# Substitutions in a nanobody against a Fur/PerR regulator

Our target was the Fe2+/Zn2+ uptake regulation protein, Fur/PerR, from Verrucomicrobiota.

Target sequence: MARKTKQKEAIVSVLSSAESPLSPAEIQTRASLLVPSLGIATVYRLLRILKENKKVVTVEIPGESPRYEISGRAHHHHFYCRNCHQIFEFGKCTDKIEELVPKGFLVQEHEIILYGRCPSCAK

Starting nanobody, numbered sequentially along the chain: QVQLVESGGGVVQPGRSLRLSCAASGFISSSDAMGWYRQAPGKQRELVAYIIELLELIRYADSVKGRFTISRDNSKNTMYLQMNSLKPEDTAVYYCARIDLSRTGYDYWGQGTQVTVSS

Here is the predicted structure of the unmutated complex.
Amino acid sequence: MARKTKQKEAIVSVLSSAESPLSPAEIQTRASLLVPSLGIATVYRLLRILKENKKVVTVEIPGESPRYEISGRAHHHHFYCRNCHQIFEFGKCTDKIEELVPKGFLVQEHEIILYGRCPSCAK
Amino acid sequence: QVQLVESGGGVVQPGRSLRLSCAASGFISSSDAMGWYRQAPGKQRELVAYIIELLELIRYADSVKGRFTISRDNSKNTMYLQMNSLKPEDTAVYYCARIDLSRTGYDYWGQGTQVTVSS
């Protein structure tokens, strides 16, 4: 109970400080420095609870396990590097998204994931 | 890169106080966790307390809660651990650490300072 609360807080702290979405293994590695005895199975269970409580969201890359980021962040999008498998974030968005749908459709939300090679891998 | 140097350890009687210092050289981001860890002979290193300035978050191990206080002085790039009401169970080598919460390989540890609480 108190341990579970501390474990959830450690996971949230890691995700709140992260510069990119993290895998459960990466979360375990970082959060283990803030709480004792944090197993990978526990991380998976706590991420499920945090997602159900809308504290975290997943970033889904086809063919890979989900990565996680903190909820409530300003609008942003993701770039997946197919070479190094890192996810990068960017905040620019186009006001032309609504032009993609036929007239009469009301766009309420969108998500953009771009795939390619990052600057280091594109050289 | 960051270097960390602990000081302030010593031998004290139970019930007394000590203040540990951790002087950092190099840049410490507000998103980093700065923390104190300790290791008693024959035991694993354990977290004592940490602070994450960006999140305004301070946490303590249950065994030290109410007795120890972690703080920072950013003008001196120094972190402190005020240890009150010391017990023999607090005897350990105390290490300060700078933990990069977003990535591995960028954590830095001091060399440690001995704290001994005995009659």

Every structure and every change in binding described here came from computation, and none was measured.

## Y50F

We began with the framework substitution Y50F, which gave a predicted loss. The binder's Y50 had rested against target L34, and with phenylalanine there, the nanobody could not be placed reliably. Only a hydroxyl had been removed, so that group seemed to matter, although the contacts did not show why.

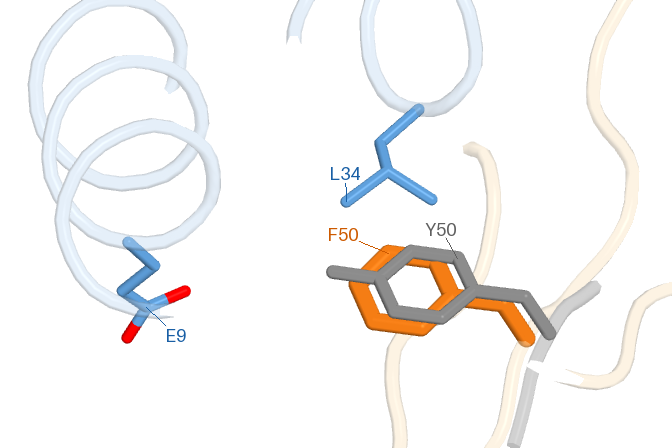
Y50F beside target E9 and L34, with the old side chain in gray, the new one in orange and target residues in blue. The close-ups each come from a single predicted structure, whose polar contacts are dashed; the description keeps to bonds found in a majority of the models.

## L54K

L54K, in CDR2, was predicted to boost binding. Neither leucine nor lysine touched the target consistently, so the contacts did not explain the gain. Perhaps a charged side chain simply suited a position outside the interface. This variant became the parent sequence.

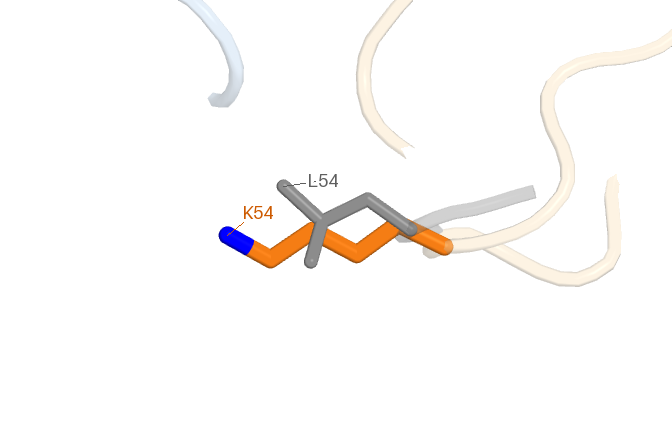
L54K, with no target residue near enough to be drawn.

## R103K/Y106L

In CDR3, R103K/Y106L reduced predicted binding. The binder's R103 had only grazed target R30, whereas K103 made a backbone hydrogen bond to it. L106 reached target L33, where Y106 had lacked a steady partner, and binder S102 picked up target E19. But binder L57 lost target E9, and binder T104 lost R30. Apparently the new contacts did not make up for the old, and we kept the parent sequence.

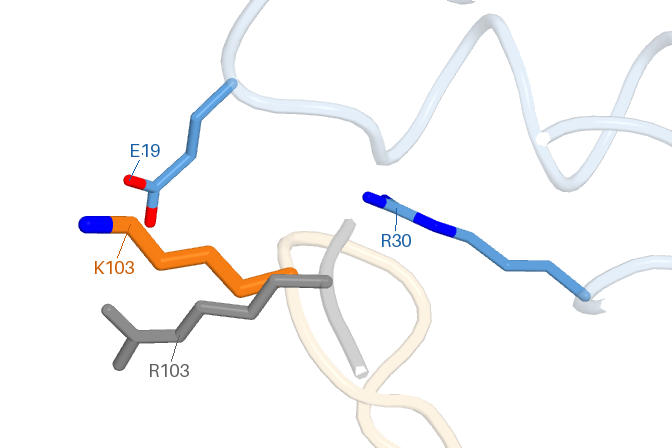
R103K with target E19 and R30.

## Y50H/L57D

Y50H/L57D brought a large predicted loss. In the parent sequence, Y50 lay against target L34 and L57 against target E9, but the variant had no dependable binding arrangement. An aspartate near E9 might have been repelled, though this pair alone could not tell us which substitution was responsible.

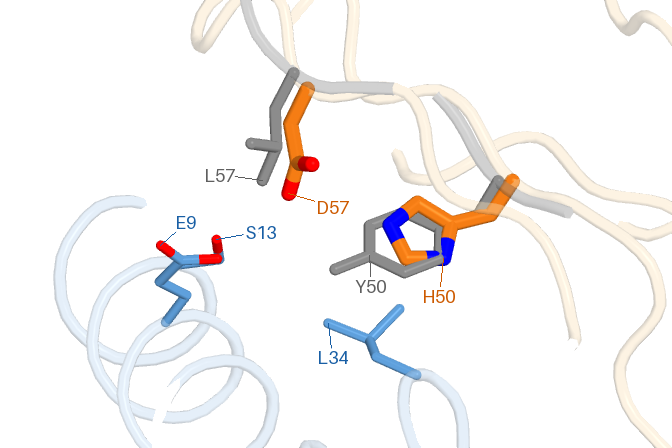
Y50H/L57D with target E9, S13 and L34.

## Y50V

Y50V was predicted to diminish binding, and it left the complex poorly defined. Valine is hydrophobic but short, and probably could not cover target L34 as the tyrosine ring had.

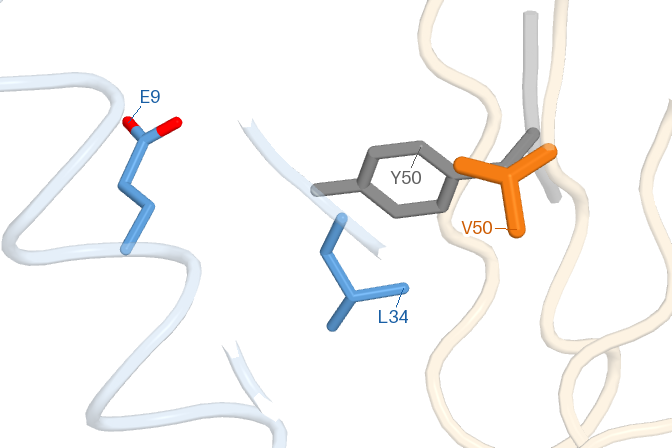
Y50V near target E9 and L34.

## Y50H

On its own, Y50H was expected to be a much weaker binder, again with no clear placement on the target. So histidine was enough for a large predicted loss, even without L57D. Its smaller, more polar ring was plausibly a poor partner for target L34.

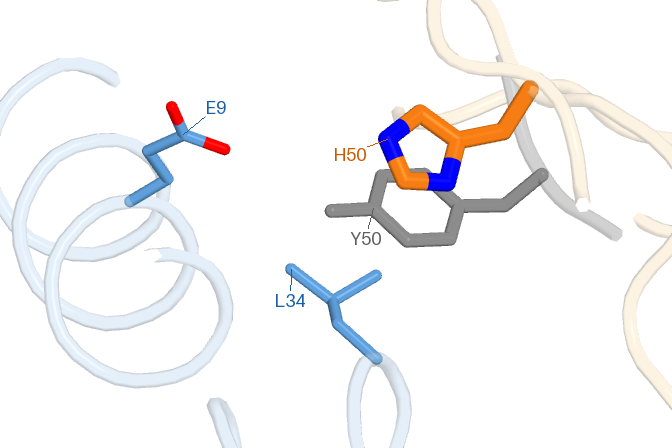
Y50H alongside target E9 and L34.

## L55G

The CDR2 substitution L55G was predicted to be harmful. Leucine had lain across S13 and S16 on a target helix, and glycine, having no side chain, held neither. Binder L101 gained a contact with S13, but that apparently did not replace the lost packing. Glycine may also have loosened the loop.

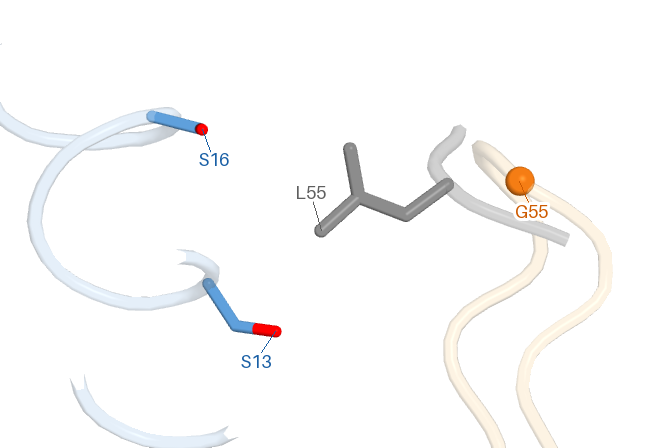
L55G with target S13 and S16.

## I52L/L57F

With I52L/L57F, predicted binding was greatly reduced. Binder I52 had just brushed target S13, while L57 had leaned on target E9. Both positions stayed hydrophobic, yet no convincing complex emerged, which suggested that shape mattered at one or both.

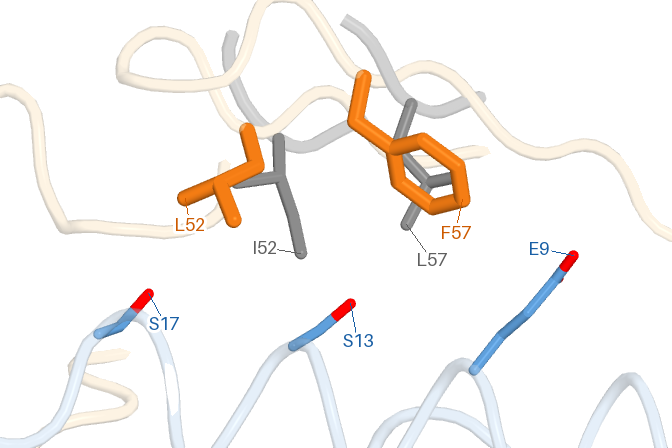
I52L/L57F with target E9, S13 and S17.

## Y50W/I52S

Next came Y50W/I52S, and a large predicted loss. It put a bulkier ring where the binder had met target L34, and a small polar residue where it had lightly touched target S13. Crowding or lost support within CDR2 were both possible, but the variant's position was too uncertain to say.

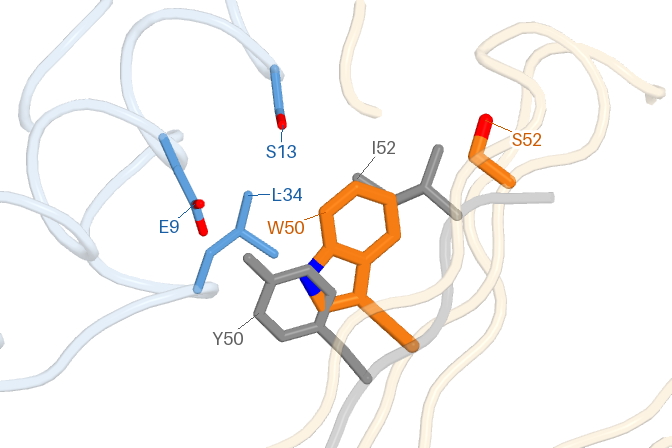
Y50W/I52S near target E9, S13 and L34.

## D100W/S102Y

D100W/S102Y was predicted to diminish binding sharply. Binder D100 had made a backbone hydrogen bond to target R30, and S102 had sat against target A18. The variant found no reliable fit, perhaps because this stretch of CDR3 lacked room for one or both aromatic rings.

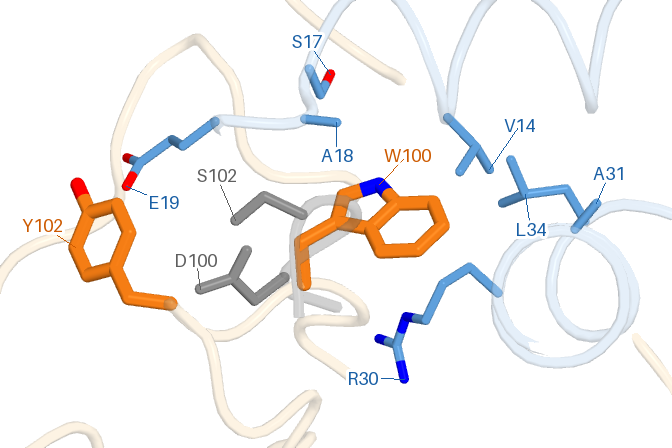
D100W/S102Y laid onto the earlier design's pose, with target V14, S17, A18, E19, R30, A31 and L34.

## T104D

The T104D variant was expected to be a weaker binder. Threonine had nestled against target R30. You might imagine an aspartate pairing with that arginine, but it ended up close to target E26, where the like charges probably repelled. Nearby, binder S102 shifted from target A18 to E19.

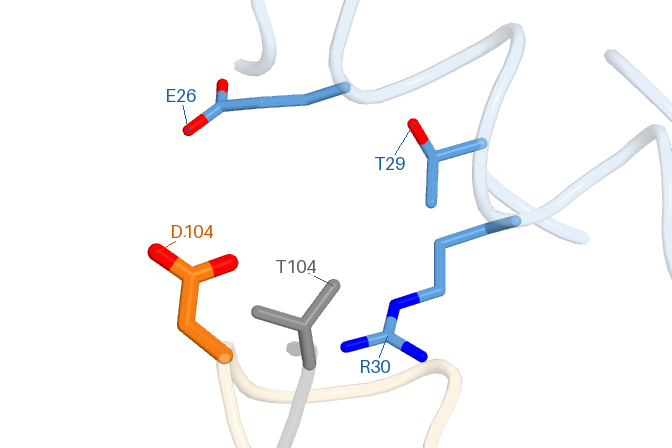
T104D with target E26, T29 and R30.

## I52Q/S102K

I52Q/S102K was predicted to be very harmful. In the parent sequence, I52 skimmed target S13 and S102 contacted target A18. With longer side chains at both positions, the binding mode became uncertain. Any attraction between the lysine and target E19 was apparently insufficient, and we could not separate the two effects.

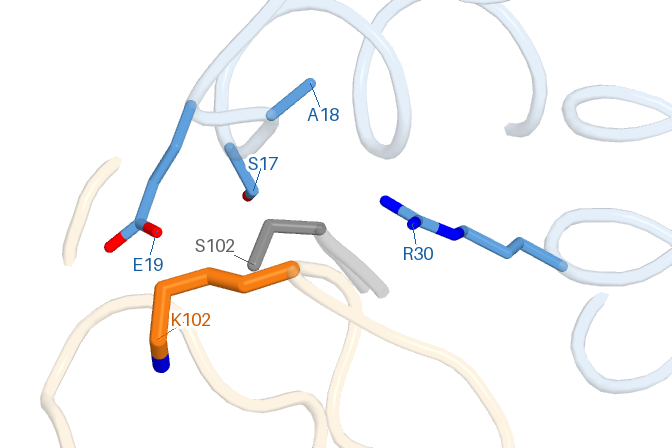
S102K with target S17, A18, E19 and R30.

## Y50M/L57R

A large predicted loss followed Y50M/L57R. In principle, methionine could have taken over the contact with target L34, and arginine could have paired with target E9, which L57 had touched. No trustworthy complex supported either idea. The result fitted a need for tyrosine at binder position 50, although L57R may have contributed.

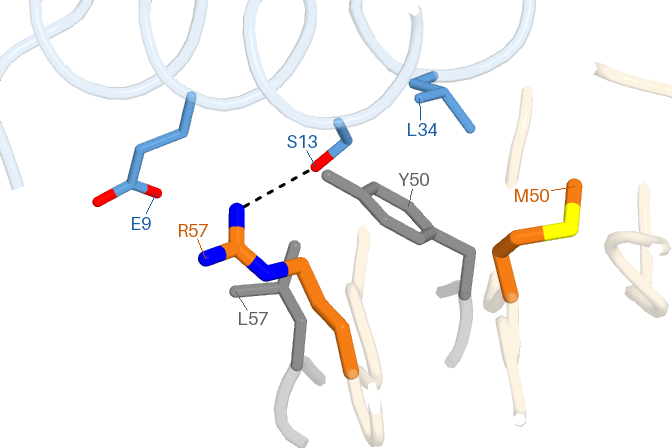
Y50M/L57R beside target E9, S13 and L34.

## L55E

L55E greatly reduced predicted binding. Where leucine had covered target S13 and S16, glutamate left the nanobody without a well-defined position. Taken with L55G, this suggested that removing the nonpolar side chain was costly, and that pressing a charge against that helix was costlier still.

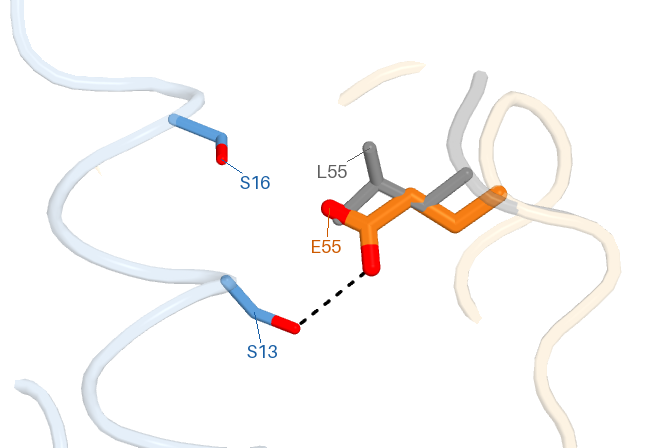
L55E near target S13 and S16.

## Y50F/I99D

Y50F/I99D was expected to be a far weaker binder. Binder Y50 and I99 had contacted target L34 and L33, respectively, and the variant could not be positioned with confidence. Because Y50F alone had given a smaller predicted loss, albeit before L54K, a carboxylate facing hydrophobic L33 probably added to the damage.

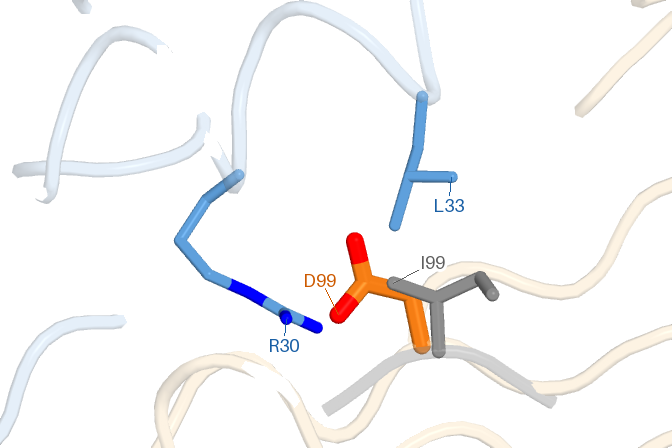
I99D laid onto the earlier design's pose, with target R30 and L33.

## I58T/D107A

I58T/D107A gave a large predicted gain. Binder position 58 had no lasting target contact before or after. At 107, aspartate had formed a salt bridge with target R30, whereas alanine tucked against target L33.

The contacts around it shifted too. Binder L101 gained a backbone hydrogen bond to target R30, S102 made a backbone-to-backbone hydrogen bond with target E19, and R103 came to rest on E19. Meanwhile, the backbone hydrogen bonds from binder S31 to target S17 and from binder D100 to R30 disappeared, as did the contact between binder L57 and target E9.

Giving up the salt bridge may have let CDR3 settle more favorably, but neither substitution was tried alone, so neither could take the credit. Both entered the parent sequence, alongside L54K.

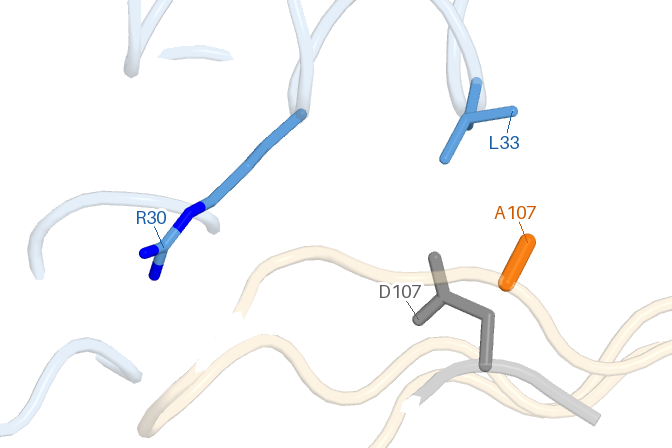
D107A with target R30 and L33.

## L101F

Against that parent sequence, L101F was predicted to diminish binding. Leucine had touched target S17 and made a backbone hydrogen bond to target R30. Phenylalanine kept both and also reached target V14, R30 and L34, but binder R103 lost target E19. The larger ring may have nudged the loop out of place, so that touching more of the target did not help.

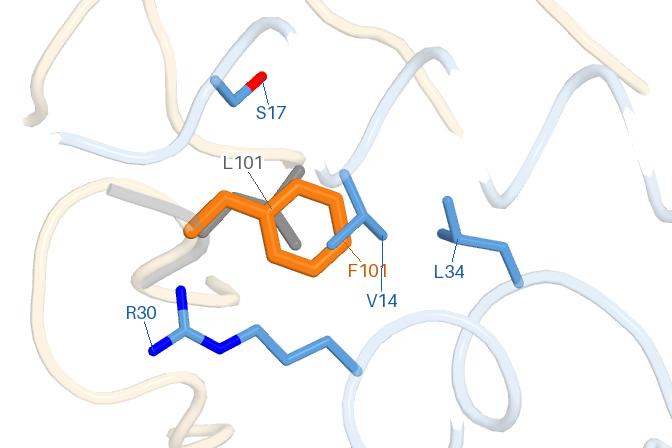
L101F among target V14, S17, R30 and L34.

## L54K/I58T/D107A and what this target wanted

The best design overall carried L54K/I58T/D107A. It was expected to be a much stronger binder than the starting nanobody, with moderate confidence in its modelled interface.

Final sequence: QVQLVESGGGVVQPGRSLRLSCAASGFISSSDAMGWYRQAPGKQRELVAYIIEKLELTRYADSVKGRFTISRDNSKNTMYLQMNSLKPEDTAVYYCARIDLSRTGYAYWGQGTQVTVSS

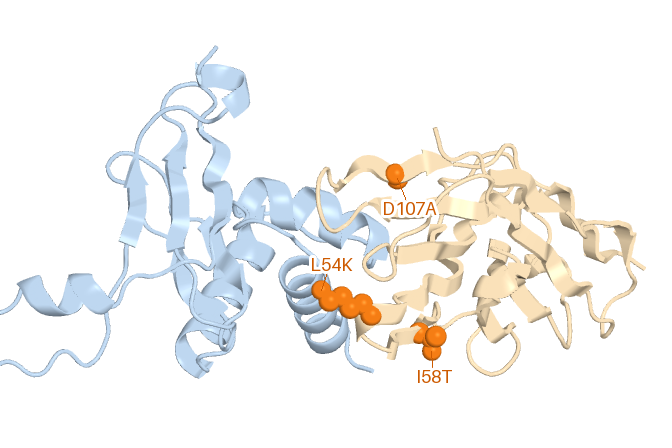
The whole final complex, with the target in pale blue, the binder in pale orange and the side chains changed by L54K/I58T/D107A as orange spheres.

So what did the predictions favor? First, they favored uncharged, largely hydrophobic cover for the target's two leucines. Binder L47 and Y50 met L34, I99 and A107 met L33, and Y37 hydrogen-bonded to the L33 backbone. Tyrosine fared best of everything tried at binder position 50, as did leucine at 55, against target S13 and S16.

Second, the preferred interface had polar anchors. Binder R59 and D62 formed salt bridges with target E9 and K6, respectively, though neither was varied. In CDR3, L101, S102 and R103 held target S17, E19 and R30 through packing and backbone hydrogen bonds, while the salt bridge from position 107 was dispensable. Lysine at 54 and threonine at 58 were retained without steady target contacts.

Finally, the predictions argued against replacing binder Y50, removing the L55 side chain, or placing acids at 55, at 104 near target E26, and probably at 99. They also disfavored aromatic bulk across binder positions 100 to 102, and every variant that altered I52 or L57, although among those positions only 101 was changed alone. They favored a snug fit around the target leucines, with CDR3 lying close enough to make its backbone hydrogen bonds.